Mutations in a nanobody against a NifU N-terminal domain protein

The target is the NIF system FeS cluster assembly NifU N-terminal domain-containing protein from Coriobacteriia.

Target sequence: MRIDDEAILSRAERPARKGFAGGFDAAARGDNPFCGDQLEVRVAVLPGADGAPVIERAAFDGYACTLCAACADALLEHAEGMRVRDAAELSLDDVLALWGGLEVGRTRRGCVELPLVVLKRALVLLQ

Starting nanobody, numbered sequentially along the chain: EVQLVESGGGLVQAGGSLRLSCVASGITIGNYAMAWYRQPPGNERDWVATIMRHSTNYADSVKGRFTVSRDNAKNTLYLQMNSLEPEDTATYYCWDLRNKIWGQGTLVTVSS

This is the structural model for those sequences.
Amino acid sequence: MRIDDEAILSRAERPARKGFAGGFDAAARGDNPFCGDQLEVRVAVLPGADGAPVIERAAFDGYACTLCAACADALLEHAEGMRVRDAAELSLDDVLALWGGLEVGRTRRGCVELPLVVLKRALVLLQ
Amino acid sequence: EVQLVESGGGLVQAGGSLRLSCVASGITIGNYAMAWYRQPPGNERDWVATIMRHSTNYADSVKGRFTVSRDNAKNTLYLQMNSLEPEDTATYYCWDLRNKIWGQGTLVTVSS
């Protein structure tokens, strides 16, 4: 899948998880100075069946390019319902697999990575 | 033991339709990310679609013709394939993105 694909553009236009509403249990910020993206991720958790924390709700906000916003939205949708420990182990390949193996050039790789890095920072605060 | 088993493949004429099923055992598929891939004869495995909790992404080649759905009561993922073309001929696999488990595949042959 290419970075200008309709699936990427459509999600970036109406990201379901952009904006903060309600309470959250952890937050983290990050930026990519090469493309100017600035991202905050907030996570709310509940205890799972075994007492280990599970991501109940995740949201992001900031100044993000099309690719970063789409990847943030899809990543956070994927992370909801995961145990915090499992989400903390997500890789860039896992993010790319949500799109069928998204092809990104070196200059755009940071746009895909930033949401994952920021999510993981927030999850550290919960462990 | 976690297993994914695809079914519903077969021979169909161009313009026809098929519905594939992927039944999960050993896990509950729930609302977690699941995908369909296909491997045309003599080629590498190609992504078809990914379904997530609230959204579905499709490869351009199938968009508008294929629809992914699931029935959590039956622990089953579906691929509805309409307006089939000979280039849709492939073995179709389901994949669980969280557990990283492939199904065994079901062959679809589309004749001209």
């Amino acid at each position: 899948m290419r970075i200008d694909d309709e699936a990427i553009l459509s999600r970036a236009e109406r990201p379901a998880r952009k904006g903060f509403a309600g309470g959250f249990d952890a937050a983290a910020r990050g930026d990519n100075p090469f493309c100017g993206d600035q991202l905050e991720v907030r996570v709310a958790v509940l205890p799972g069946a075994d007492g280990a924390p599970v991501i109940e709700r995740a949201a992001f906000d900031g100044y993000a390019c099309t690719l970063c916003a789409a990847c943030a939205d899809a990543l956070l949708e994927h992370a909801e319902g995961m145990r915090v420990r499992d989400a903390a182990e997500l890789s860039l390949d896992d993010v790319l697999a949500l799109w069928g193996g998204l092809e990104v050039g070196r200059t755009r790789r940071g746009c895909v990575e930033l949401p994952l890095v920021v999510l993981k920072r927030a999850l550290v605060l919960l462990q | 033991e976690v297993q994914l088993v695809e079914s519903g493949g077969g021979l169909v004429q161009a313009g026809g339709s098929l519905r594939l099923s992927c039944v999960a055992s050993g896990i509950t598929i729930g609302n977690y990310a699941m995908a369909w891939y296909r491997q045309p004869p003599g080629n590498e495995r190609d992504w078809v679609a990914t379904i997530m909790r609230h959204s579905t992404n499709y490869a351009d080649s199938v968009k508008g013709r294929f629809t992914v759905s699931r029935d959590n009561a039956k622990n089953t993922l579906y691929l509805q394939m309409n307006s089939l073309e000979p280039e849709d001929t492939a073995t179709y696999y389901c994949w669980d993105l969280r557990n990283k488990i492939w199904g065994q595949g079901t062959l679809v042959t589309v004749s001209s």

All structures and binding outcomes here are computational predictions, not measurements.

(1) The candidate Met52→Phe + Ser55→Gly, both in CDR2, greatly reduces predicted binding relative to the starting design. Originally, Met52 lies against the target's Ala74, Glu77 and Leu98, while Ser55 hydrogen-bonds to its Arg11 and Glu77. The candidate has no reliable modelled pose. A rigid ring may fit poorly, and glycine lacks serine's hydroxyl, but the two effects cannot be separated. The starting design remains the incumbent.

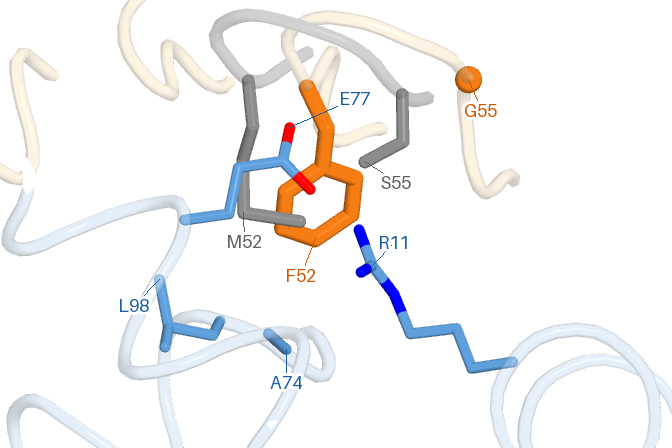
Met52→Phe + Ser55→Gly beside target Arg11, Ala74, Glu77 and Leu98, with old side chains gray, new ones orange and target residues blue. Here and below, any dashes link polar atoms that lie close in one sampled model; the text follows the consensus of the predictions, so the two can differ.

(2) With Met52→Leu alone, predicted binding is improved. Leucine keeps the packing against target Ala74 and Glu77 but loses Leu98. Elsewhere, the nanobody's Asn57 gains a hydrogen bond to target Arg11, and its Tyr32 stops packing against target Gly81. A shorter, less flexible hydrophobic side chain may let CDR2 settle better against the target's helices. This candidate becomes the incumbent.

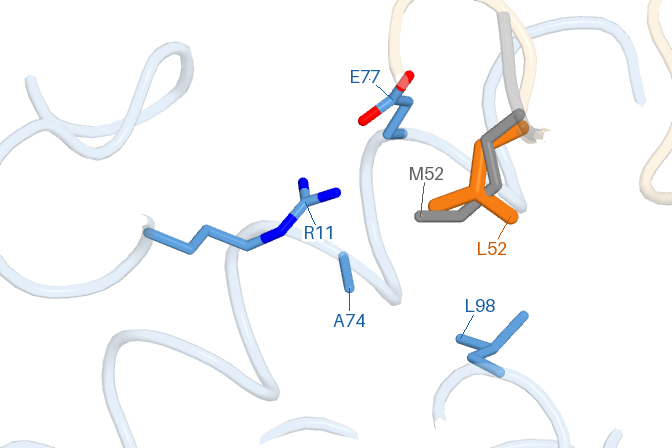
Met52→Leu with target Arg11, Ala74, Glu77 and Leu98.

(3) Ala33→Val + Asn57→Lys is computed to be strongly unfavorable. In the incumbent, Ala33 in CDR1 only grazes target His78, whereas Asn57 in CDR2 hydrogen-bonds to target Arg11 and the Leu98 backbone and rests on Trp99. No dependable pose emerges for the candidate. Lysine might be repelled by Arg11, or valine might crowd His78. Neither mutation is kept.

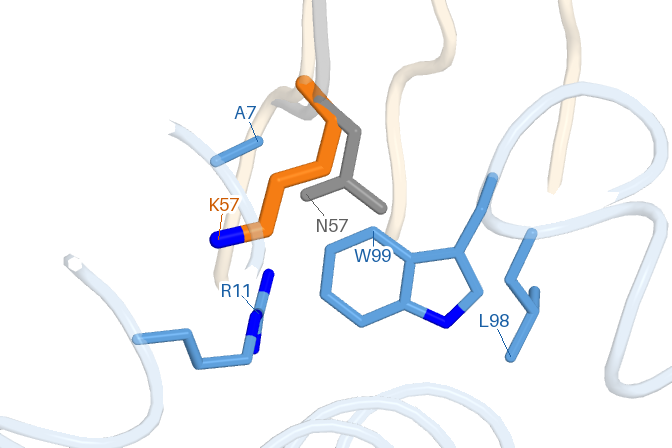
Asn57→Lys, laid onto the incumbent's pose, near target Arg11, Leu98 and Trp99.

(4) Leu52→Tyr sharply reduces predicted binding. Leucine's packing against target Ala74 and Glu77 gives way to an uncertain placement of the nanobody. Since methionine and leucine are both accommodated here, the site probably suits an aliphatic side chain better than a broad aromatic ring. Leu52 stays.

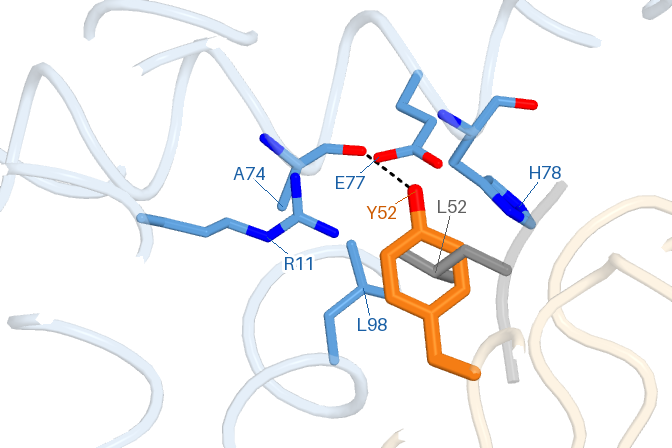
Leu52→Tyr among target Ala74, Glu77, His78 and Leu98.

(5) For Arg53→Tyr + Tyr58→Val, both in CDR2, predicted binding is reduced. The incumbent's Arg53 only brushes target Glu77, Glu80 and Gly81, whereas Tyr53 packs against Glu77 and makes a backbone hydrogen bond to it. Tyr58 lightly touches target Met1 and Ala7, and valine reaches only Met1. The nanobody's Tyr32 also loses a hydrogen bond it makes to the target's Gly81 backbone. That loss, or removing a positive charge near two glutamates, may outweigh the new contacts. The incumbent stands.

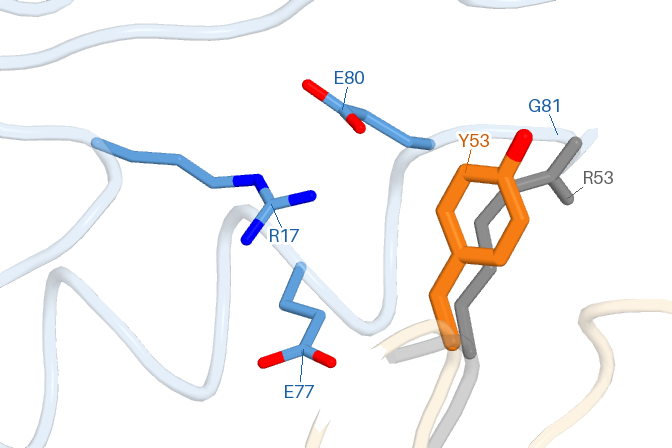
Arg53→Tyr near target Arg17, Glu77, Glu80 and Gly81.

(6) In CDR3, Leu97→Gly is computed to be highly unfavorable. Leucine covers the target's helical Ala97 and Leu98, and with glycine the complex cannot be modelled with confidence. Removing the side chain presumably uncovers this hydrophobic patch and may also loosen the loop. The mutation is discarded.

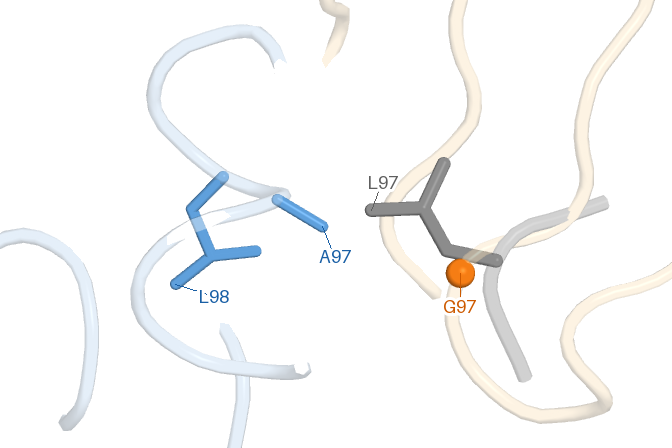
Leu97→Gly opposite target Ala97 and Leu98.

(7) Ala33→Tyr + Leu97→Thr leaves predicted binding much reduced, with no trustworthy pose. Tyrosine adds considerable bulk where alanine just reaches target His78, and threonine offers target Ala97 and Leu98 a smaller, more polar partner than leucine. Either could be responsible, and both are dropped.

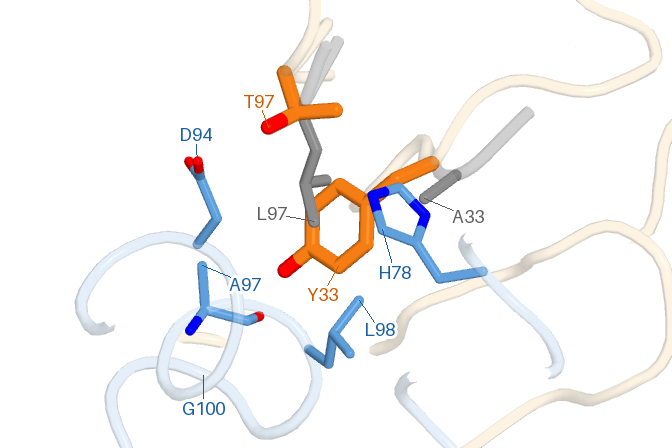
Ala33→Tyr + Leu97→Thr, superimposed on the incumbent's pose, with target His78, Ala97 and Leu98.

(8) Predicted binding is greatly reduced by Ser55→Tyr + Tyr58→Asp, and no clear binding geometry remains. Tyrosine has a hydroxyl, but probably holds it too far out to reproduce serine's hydrogen bonds to target Arg11 and Glu77. Aspartate meanwhile puts a charge where Tyr58 skims the target's nonpolar Met1 and Ala7. The pair is set aside with the individual effects unresolved.

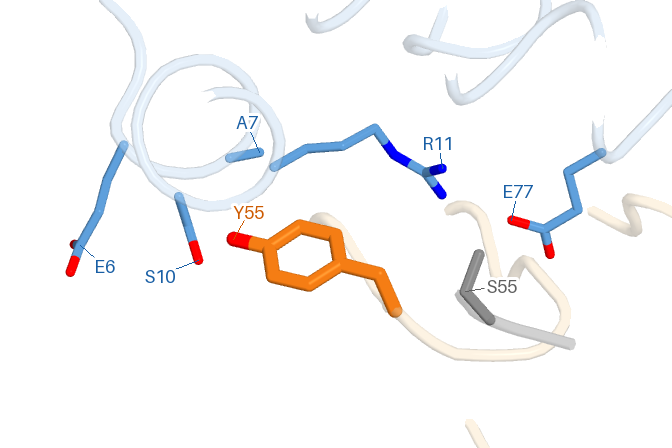
Ser55→Tyr beside target Ala7, Ser10, Arg11 and Glu77.

(9) The single mutation Leu52→Asn is computed to be very unfavorable, and the pose becomes unreliable. Asparagine is close to leucine in size, but presents a polar amide where leucine packs against target Ala74 and Glu77. Together with the tyrosine result, this suggests that position 52 needs hydrophobic character as well as a suitable shape. Leucine is retained.

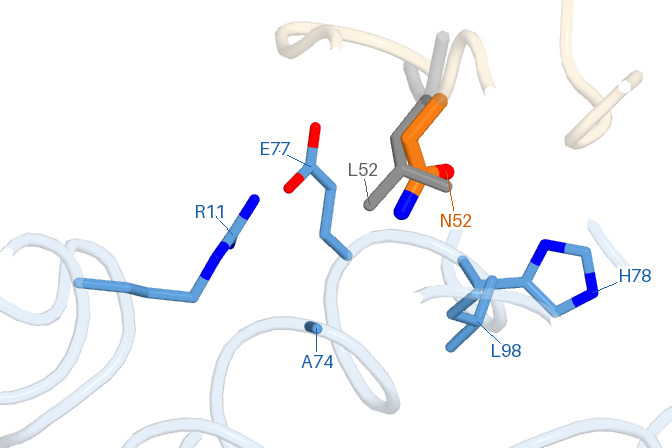
Leu52→Asn facing target Ala74, Glu77, His78 and Leu98.

(10) Ser55→Ala causes a large reduction in predicted binding. Serine links target Arg11 and Glu77 through side-chain hydrogen bonds and also bonds to Glu77 through its backbone, while the alanine candidate finds no settled pose. Only a hydroxyl has been removed, which points to that group as an anchor, able to both accept and donate hydrogen bonds between oppositely charged residues. Ser55 stays.

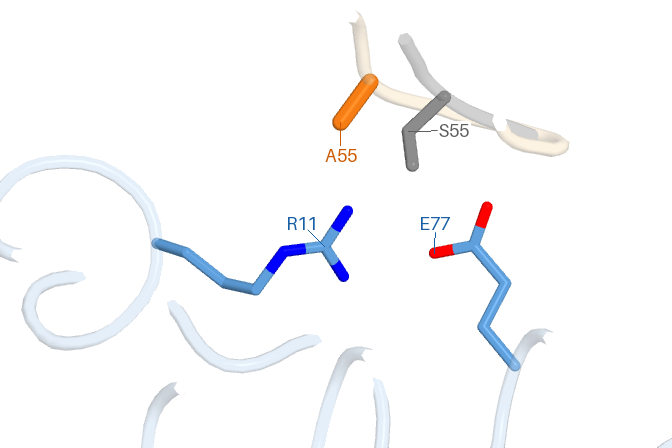
Ser55→Ala with target Arg11 and Glu77.

(11) With Thr50→Pro, at the start of CDR2, predicted binding is strongly reduced. Threonine rests against target Leu98, and no credible pose is obtained with proline. Proline lacks both the hydroxyl and the backbone NH, and it restricts the chain, so it may distort the strand that supports CDR2. It is not adopted.

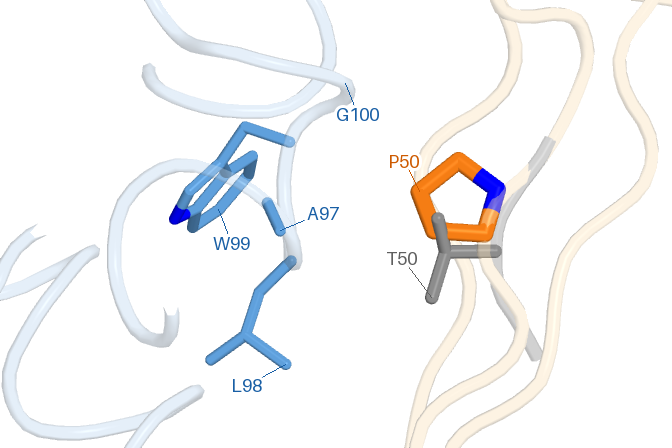
Thr50→Pro, placed on the incumbent's pose, near target Ala97, Leu98, Trp99 and Gly100.

(12) Asn57→Tyr is computed to be strongly unfavorable. Asparagine hydrogen-bonds to target Arg11 and the Leu98 backbone and lies against Trp99, but the tyrosine candidate's placement is uncertain. An aromatic ring might seem a natural partner for tryptophan, yet it may simply be too large for this space. The incumbent is unchanged.

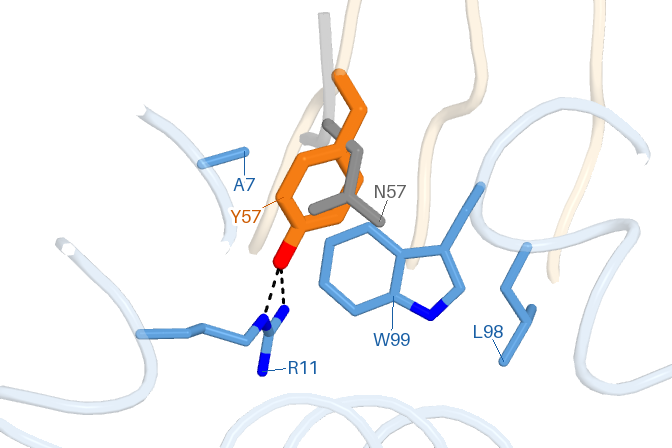
Asn57→Tyr among target Ala7, Arg11, Leu98 and Trp99.

(13) Combining Tyr32→Trp + Thr50→Pro greatly reduces predicted binding and yields no convincing pose. In the incumbent, Tyr32 in CDR1 hydrogen-bonds to the target's Gly81 backbone and packs against Met82, while Thr50 meets target Leu98. Proline alone already has a similar effect, so little can be learned about tryptophan. Neither is carried forward.

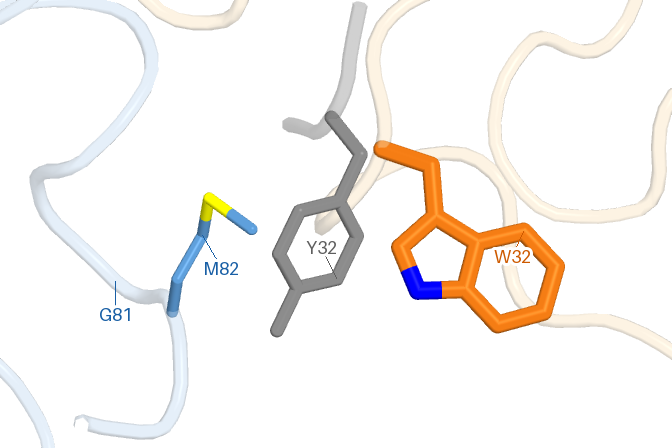
Tyr32→Trp, overlaid on the incumbent's pose, beside target Gly81 and Met82.

(14) Leu52→Tyr + Ser55→Ala is computed to be highly unfavorable, again without a dependable pose. It replaces the leucine that packs on target Ala74 and Glu77 and removes the hydroxyl that links Arg11 and Glu77. Each mutation is damaging alone in the predictions, and neither compensates for the other. The incumbent holds.

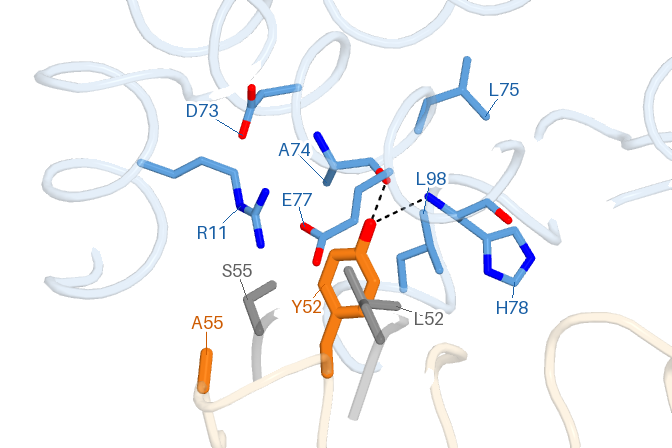
Leu52→Tyr + Ser55→Ala with target Arg11, Ala74, Glu77, His78 and Leu98.

(15) Under Asn57→Gly + Lys100→His, predicted binding is sharply reduced and the pose is poorly defined. Glycine has no side chain to meet target Arg11, Leu98 or Trp99. In CDR3, the shorter, mostly neutral histidine is unlikely to preserve lysine's salt bridge with target Asp94. Either loss could matter, and the pair is rejected.

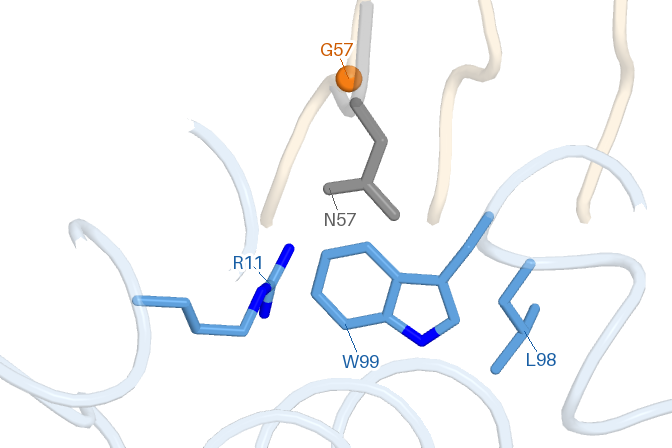
Asn57→Gly, mapped onto the incumbent's pose, near target Arg11, Leu98 and Trp99.

(16) Tyr32→Asn + Leu97→Phe greatly improves predicted binding. Asn32 makes no persistent target contact, giving up tyrosine's hold on Gly81 and Met82, while Phe97 covers target Ala97 and Leu98 as leucine did. Elsewhere, the nanobody's Ala33 now packs against target His78, and its Thr50 and Arg98 hydrogen-bond to the target backbone at Leu98 and Gly81, respectively. Leu52 loses target Ala74, and Asn57 loses its bond to target Arg11. The larger ring may cover the hydrophobic patch better, or the smaller residue at 32 may let the nanobody reseat. Neither mutation is tested alone, and both enter the new incumbent.

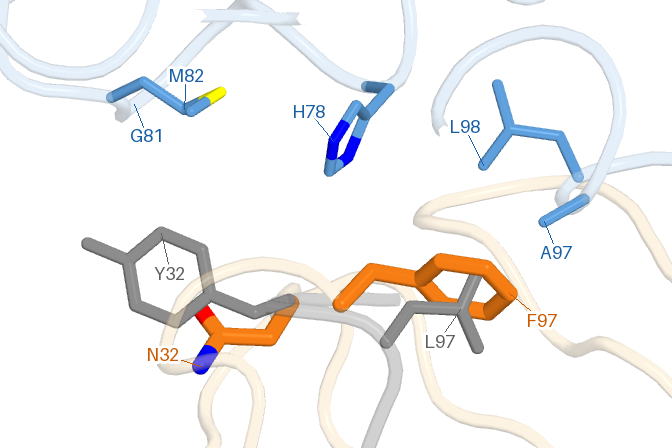
Tyr32→Asn + Leu97→Phe with target His78, Gly81, Met82, Ala97 and Leu98.

(17) Asn57→Ile is computed to be favorable. Isoleucine gives up the hydrogen bond to the target's Leu98 backbone but keeps the packing against Trp99, and the nanobody's Leu52 regains target Ala74. A compact hydrophobic side chain may complement the tryptophan well enough to outweigh the lost bond, without tyrosine's bulk. The incumbent's Asn57 no longer bonds to target Arg11, which may make it easier to replace. The mutation is kept.

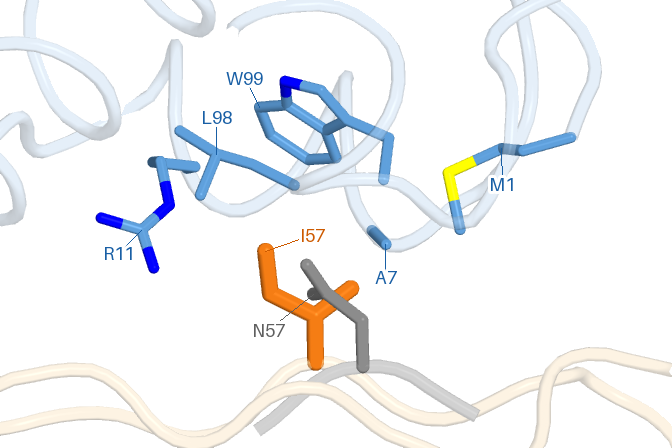
Asn57→Ile near target Arg11, Leu98 and Trp99.

The best design overall is candidate 17, carrying Tyr32→Asn + Met52→Leu + Asn57→Ile + Leu97→Phe. Its interface is modelled with confidence, and its predicted binding is greatly improved over the start.

Final sequence: EVQLVESGGGLVQAGGSLRLSCVASGITIGNNAMAWYRQPPGNERDWVATILRHSTIYADSVKGRFTVSRDNAKNTLYLQMNSLEPEDTATYYCWDFRNKIWGQGTLVTVSS

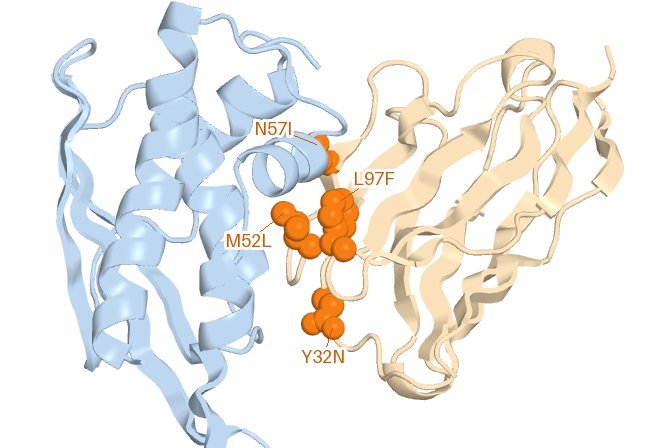
The whole final complex, with the target pale blue, the nanobody pale orange and side chains that differ from the start as orange spheres.

Against this target, the predictions favor well-fitted hydrophobic side chains around a small polar anchor. The anchor is nanobody Ser55, bonded to target Arg11 and Glu77 and supported by backbone hydrogen bonds from positions 53 and 54 to Glu77. Position 52 favors leucine against target Ala74, Glu77 and His78, and position 57 favors isoleucine against Trp99. Position 97 appears to need a substantial hydrophobic side chain over target Ala97 and Leu98, with phenylalanine doing best in combination with Asn32.

The best design also retains nanobody Thr50 against target Leu98, the small Ala33 against His78, and the salt bridge from Lys100 to Asp94, although positions 33 and 100 are only tested in pairs. Framework Trp47 lies on target Met1, Trp99 and Gly100, and framework Asp60 sits near the like-charged target Asp5, but neither is varied.

The predictions argue against removing the hydroxyl at 55, placing tyrosine or asparagine at 52, placing tyrosine at 57, introducing proline at 50, or stripping the side chain from 97.